Designing a minibinder against a DUF1488 family protein

The target is a DUF1488 family protein from Rhodobacterales, or possibly one domain of it.

Target sequence: MLPVKLDVQGRDVVQGAYRIETDAGRVLVPECLMEGLRPGERPSHQEAYEWIAAHSRQICRAIETLTAGRPPRPPYDLITLLHLAE

The starting design is a helical minibinder of 92 residues: MRLEEVLERVERLVERLKDVDERLERRAKNGGERERARELREVAPPVKQAHNRVAFIARKARRRGQPPDADLRRRLARLERDVRELERLVAQ

Modelled complex:
Amino acid sequence: MLPVKLDVQGRDVVQGAYRIETDAGRVLVPECLMEGLRPGERPSHQEAYEWIAAHSRQICRAIETLTAGRPPRPPYDLITLLHLAE
Amino acid sequence: MRLEEVLERVERLVERLKDVDERLERRAKNGGERERARELREVAPPVKQAHNRVAFIARKARRRGQPPDADLRRRLARLERDVRELERLVAQ
């Protein structure tokens, strides 16, 4: 089990992503990683939260990779590290 | 290529992919084409997801005042090829 807990804060409408607080810092998870979307559609909050929960291990692994200074494997390379925890 | 041209192509792809969706829906209702429509429905989702990712990257570049980089251009080119192939398969 990865030690990083994902605390979903909400949608950043301008960036098209969800803000997540973690032990490793603050990240953005783009909506475009989420499945089942039609072109130009945005997920509902429920769809996004369920997707994030279902992929939490992969997201945590991507965060570890980012904190180590390396790009995560696609498609998680689109996750952005906003603020690195001390 | 200019970033505005990238964005215009991305928007045109929305309409093309919507047309593909409509055609697949019609074929799925045709009893003689149901299995073929099912096969094509497995090919379409990765293309739609690729489109959403290209759009995200392009809009991010626009917000930051940045020109399209090589990765964005490669993703767009691959996406356009994949959409053309999907359209060809759906038209058969």

The target's site includes helix residues C32, L33, P75, D77 and L78, strand residues G16, P30 and T80, and loops around Q15 and from M34 to G40. All structures and outcomes here are computed predictions, and none has been tested by experiment.

1. Problem: Judge the R63S mutant: does predicted binding drop? Solution: Yes, it drops. On binder helix 2, R63 lies against target V14 and Q15 and hydrogen-bonds to that valine's backbone. Serine is probably too short to reach, and the mutant cannot be placed reliably on the target.

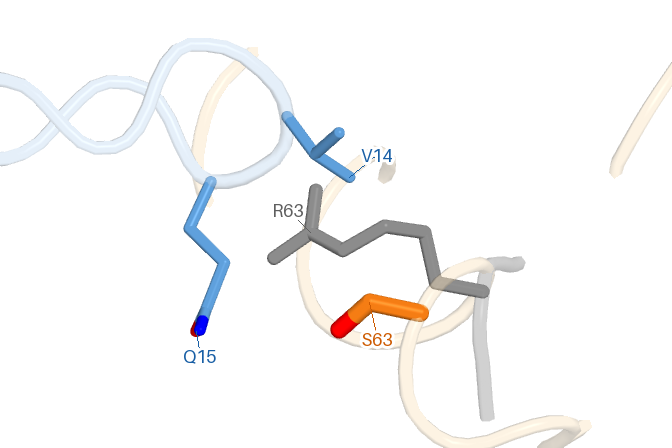
R63S near target V14 and Q15, with the old side chain gray, the new one orange and target residues blue. Throughout, dashed lines are the polar contacts of just the one model drawn; the description keeps to bonds found in a majority of the models.

2. Problem: Is the F56L mutant predicted to bind more weakly than the best design so far, or more strongly? Solution: Much more weakly, most likely. F56, on binder helix 2, covers target P30 and C32. With leucine, no dependable binding arrangement emerges, suggesting that this patch favors a broad, flat ring.

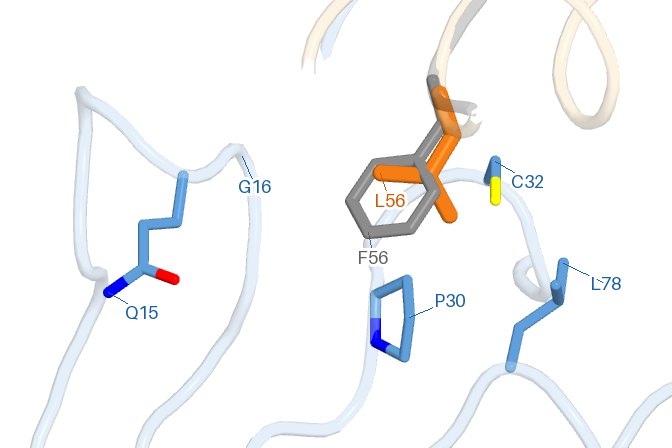
F56L overlaid on the earlier design's pose, near target P30, C32 and L78.

3. Problem: Is R75H a neutral edit as far as predicted binding goes? Solution: No, it is highly detrimental. R75, on binder helix 3, forms a salt bridge with target D77. Histidine, shorter and mostly uncharged, probably cannot replace it, and the binder's placement becomes uncertain.

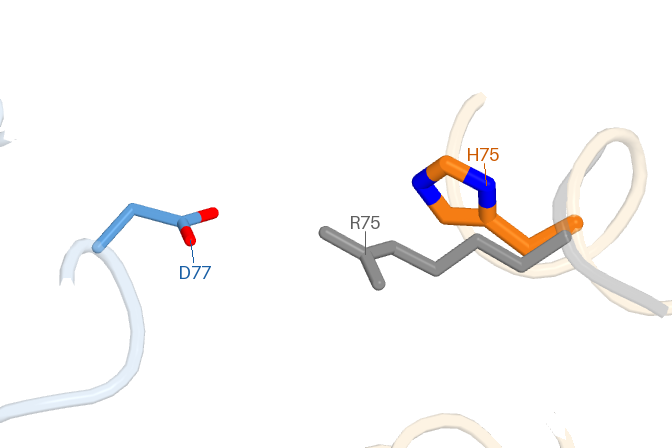
R75H overlaid on the earlier design's pose, near target D77.

4. Problem: Is F56V harmful or helpful to the modelled complex? Solution: Very harmful. Valine replaces the binder's ring over target P30 and C32, and no clear docking position remains. Its short, branched side chain likely leaves the patch uncovered. The starting design stays in place.

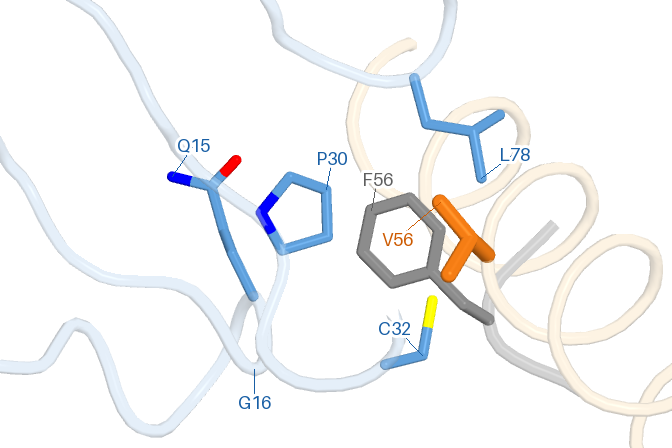
F56V near target P30, C32 and L78.

5. Problem: Would you classify K60R as enhancing, reducing or neutral for predicted affinity? Solution: Enhancing, and the edit is carried forward. K60, on binder helix 2, hydrogen-bonds to target T80, whereas arginine only grazes target L78 and T80. Binder R63 also stops packing against target V14. These contacts do not explain the gain.

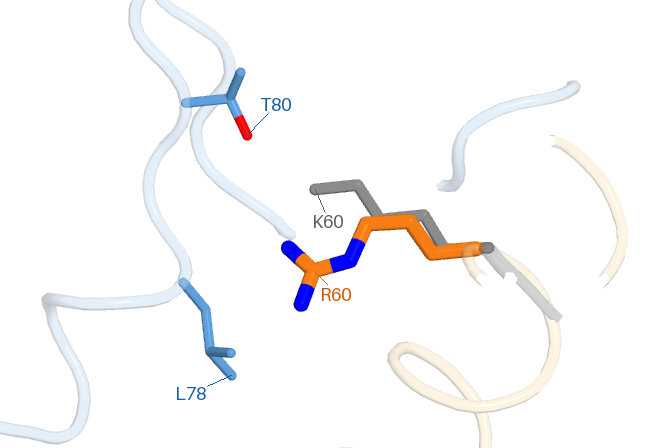
K60R near target L78 and T80.

6. Problem: Where does the N52Q mutant stand against the best design so far in predicted binding? Solution: Ahead, so N52Q joins K60R. On binder helix 2, asparagine rests against target C32, while glutamine touches both C32 and L37. Its extra methylene group plausibly supplies the reach while keeping a polar tip.

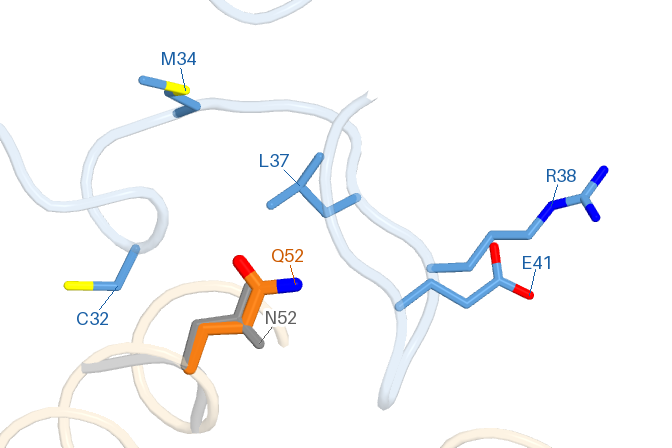
N52Q near target C32, M34 and L37.

7. Problem: Judge the V14F mutant: does modelled binding drop? Solution: Yes, sharply. On binder helix 1, valine and phenylalanine both meet target P39 and G40. However, binder K18 leaves P39, and binder R63 loses its hydrogen bond to the backbone of target V14. The larger ring may disturb how the binder sits.

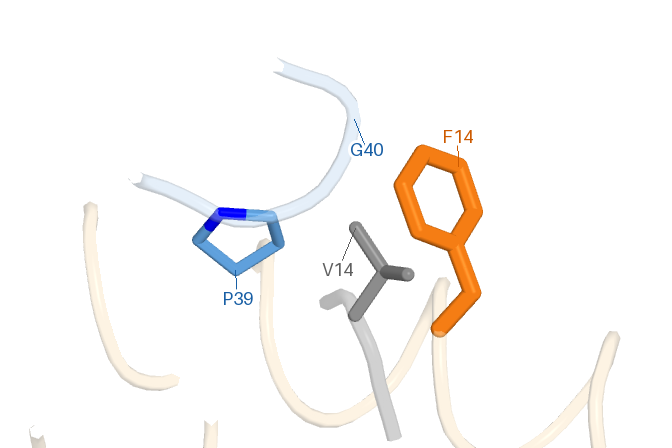
Binder edit V14F near target P39 and G40.

8. Problem: Would the Q52V mutant be expected to bind more weakly or more strongly? Solution: More weakly, most likely. Valine keeps the contact with target C32 but gives up L37, which again suggests that reach matters. A new hydrogen bond from binder Q49 to the C32 backbone does not compensate.

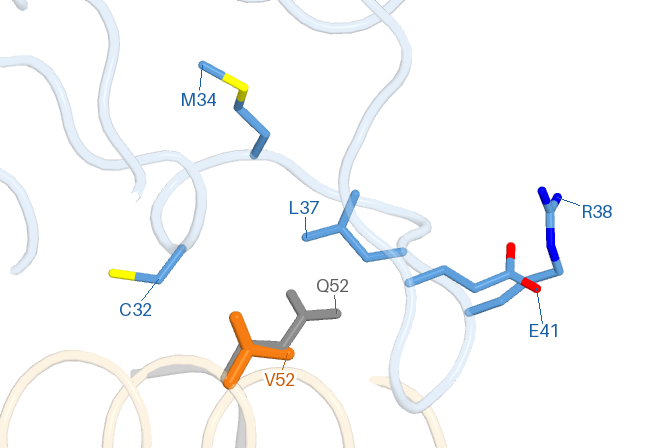
Q52V near target C32, M34 and L37.

9. Problem: Is binder edit V14A neutral for predicted binding? Solution: No, it is strongly detrimental. Valine touches target P39 and G40, while alanine has no lasting contact. Binder L17 and K18 also leave P39, and binder Q52 leaves target C32. Binder P45, R60 and R63 gain contacts, so the smaller side chain may let the interface shift into a poorer fit.

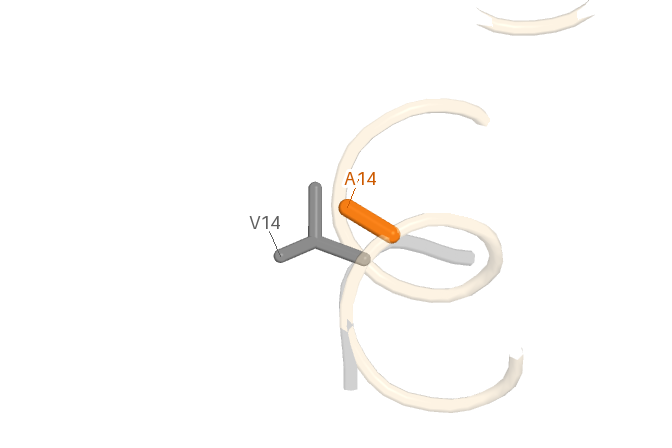
V14A, with the old binder overlaid on the new pose and no target residue close enough to draw.

10. Problem: Does Q49Y harm or help the predicted complex? Solution: It harms it. Q49, on binder helix 2, brushes target C32 through E35, while tyrosine settles against E35. Binder D21 gains a salt bridge with target R38, and binder H51 engages target P39 and G40. These added contacts leave the decline unexplained.

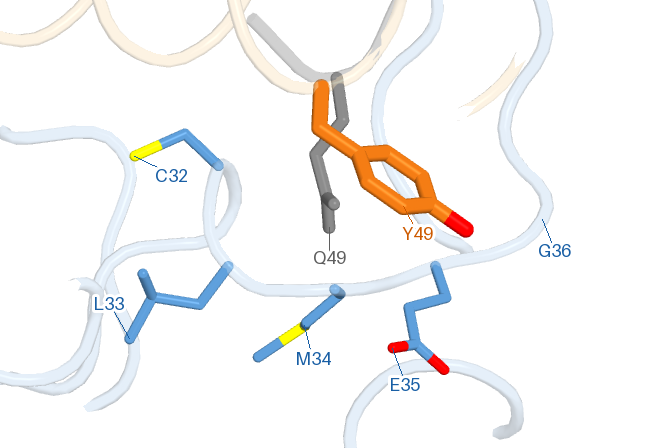
Q49Y near target C32, L33, M34 and E35.

11. Problem: Is the D21Y mutant predicted to be affinity-enhancing, affinity-reducing or neutral? Solution: Affinity-reducing, by a large margin. D21, on binder helix 1, only skims target P39, and tyrosine packs against it. Meanwhile, target L37 loses binder Q52 and engages binder K48 instead. Added bulk may unsettle the fit, and removing a negative charge near target R38 may also hurt.

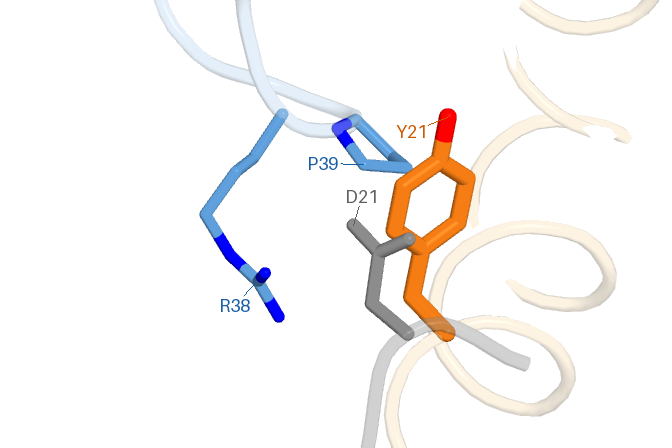
D21Y near target R38 and P39.

12. Problem: In computed binding, where does the R53M mutant stand relative to the best design so far? Solution: Far behind. R53, on binder helix 2, lies against target C32, P75 and L78 and hydrogen-bonds to the C32 backbone. Methionine's side chain cannot donate that bond, which may be why the mutant has no reliable placement.

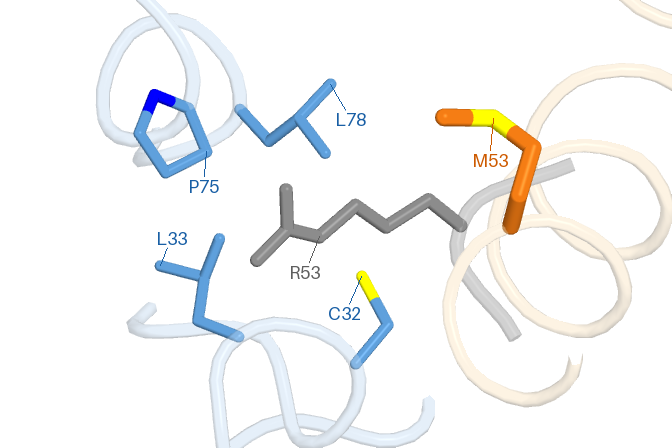
R53M overlaid on the earlier design's pose, near target C32, P75 and L78.

13. Problem: Judge the Q52R mutant: does predicted binding drop? Solution: No, it holds about steady. Arginine retains glutamine's packing with target C32 and L37 and hydrogen-bonds to the M34 and L37 backbones. Binder F56 gains target L78, while binder V14 loses target P39. Either long, polar side chain seems to suit, and Q52 stays.

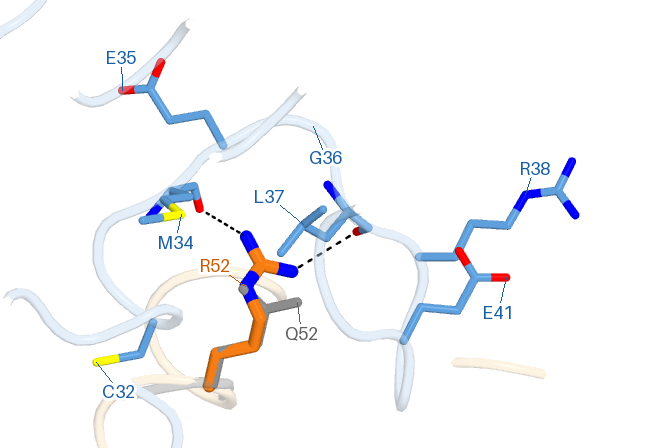
Q52R near target C32, M34 and L37.

14. Problem: Is the K48Y mutant expected to bind more weakly than the best design so far, or more strongly? Solution: More strongly, most likely, and the edit is kept. On binder helix 2, both residues touch target P39, but an aromatic face may fit proline's ring better. Binder D21 gains a salt bridge with target R38, and binder Q49 a hydrogen bond to the target's C32 backbone. In exchange, binder V14 leaves P39 and binder R63 loses its bond to the target backbone.

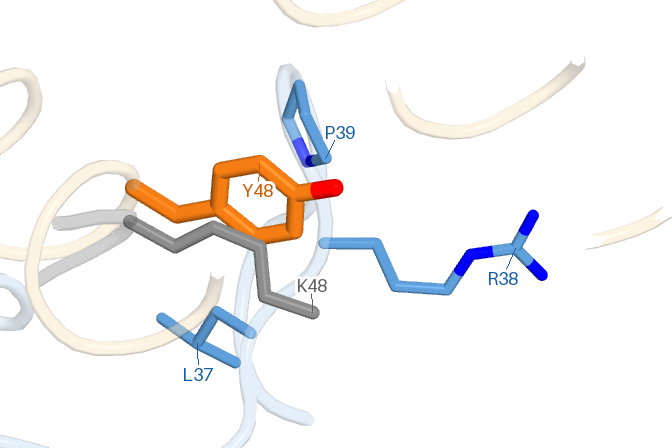
K48Y near target L37, R38 and P39.

15. Problem: Is R60F neutral as far as modelled binding goes? Solution: Yes, roughly, so R60 stays. Arginine lightly touches target L78 and T80, whereas phenylalanine nestles among target Q15, L28, T80, L82 and A85. Binder R53 and F56 also gain contacts, but binder Q49 and Q52 lose hydrogen bonds to the target backbone at L33, M34 and L37. Gains and losses may cancel.

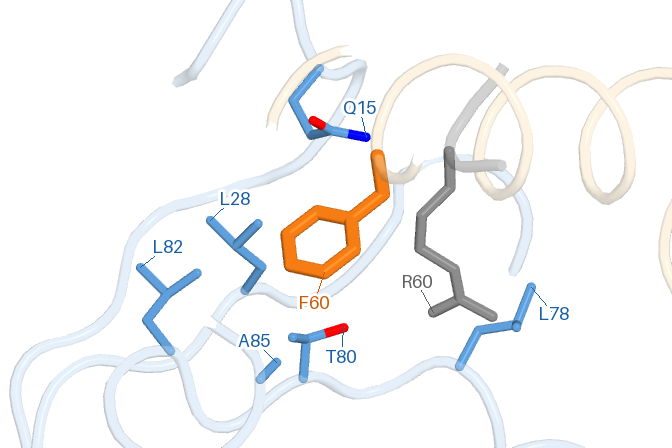
R60F near target Q15, L28, T80, L82 and A85.

16. Problem: Is F56M harmful or helpful to the predicted complex? Solution: Harmful. Methionine preserves the contacts with target P30 and C32 and adds L78, but binder Q52 loses its hydrogen bond to the target's L37 backbone. A flexible chain probably seats the helix less well than a rigid ring.

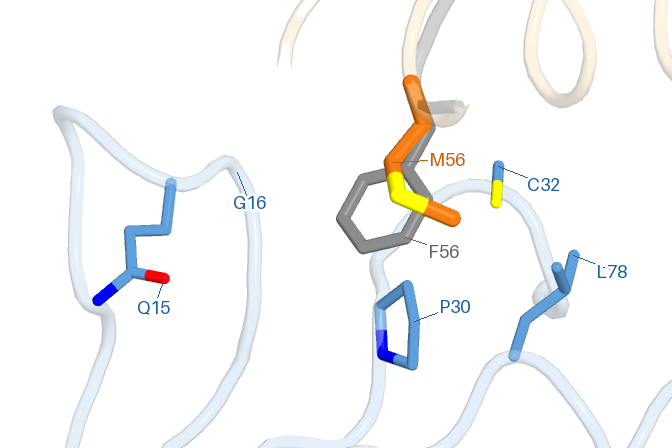
F56M near target P30, C32 and L78.

The best design overall is K48Y+N52Q+K60R, which is predicted to bind far better than the start and has a confidently modelled interface.

Final sequence: MRLEEVLERVERLVERLKDVDERLERRAKNGGERERARELREVAPPVYQAHQRVAFIARRARRRGQPPDADLRRRLARLERDVRELERLVAQ

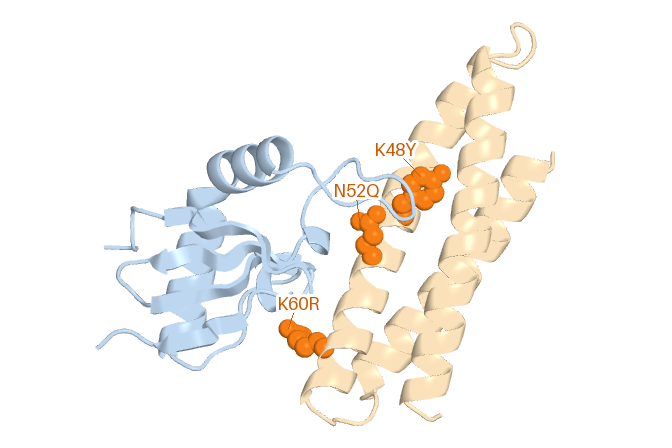
The final complex, with the target pale blue, the binder pale orange and side chains that differ from the start as orange spheres.

What does this target want from a binder? The predictions favor an interface built around binder helix 2. Phenylalanine at 56 covers target P30 and C32, arginine at 53 spans target C32, P75 and L78, and binder I57 adds packing against L78. Glutamine at 49 and a long, polar residue at 52, glutamine or arginine, supply hydrogen bonds to the target backbone between C32 and L37.

Around target R38 and P39, the predictions favor tyrosine at binder position 48, aspartate at 21 and the mid-sized valine at 14. Binder L17 and K18 also rest on P39, and binder E25 pairs with R38. Elsewhere they favor arginine at 63, beside target Q15, and at 75, although its salt bridge with target D77 is not among the final contacts. At binder position 60, arginine beats lysine, and phenylalanine does about as well as arginine.

The predictions argue against nonaromatic replacements at binder position 56, short side chains at 52 or 63, methionine at 53, histidine at 75, alanine at 14, and bulky rings at 14, 21 or 49, even where those rings add contacts.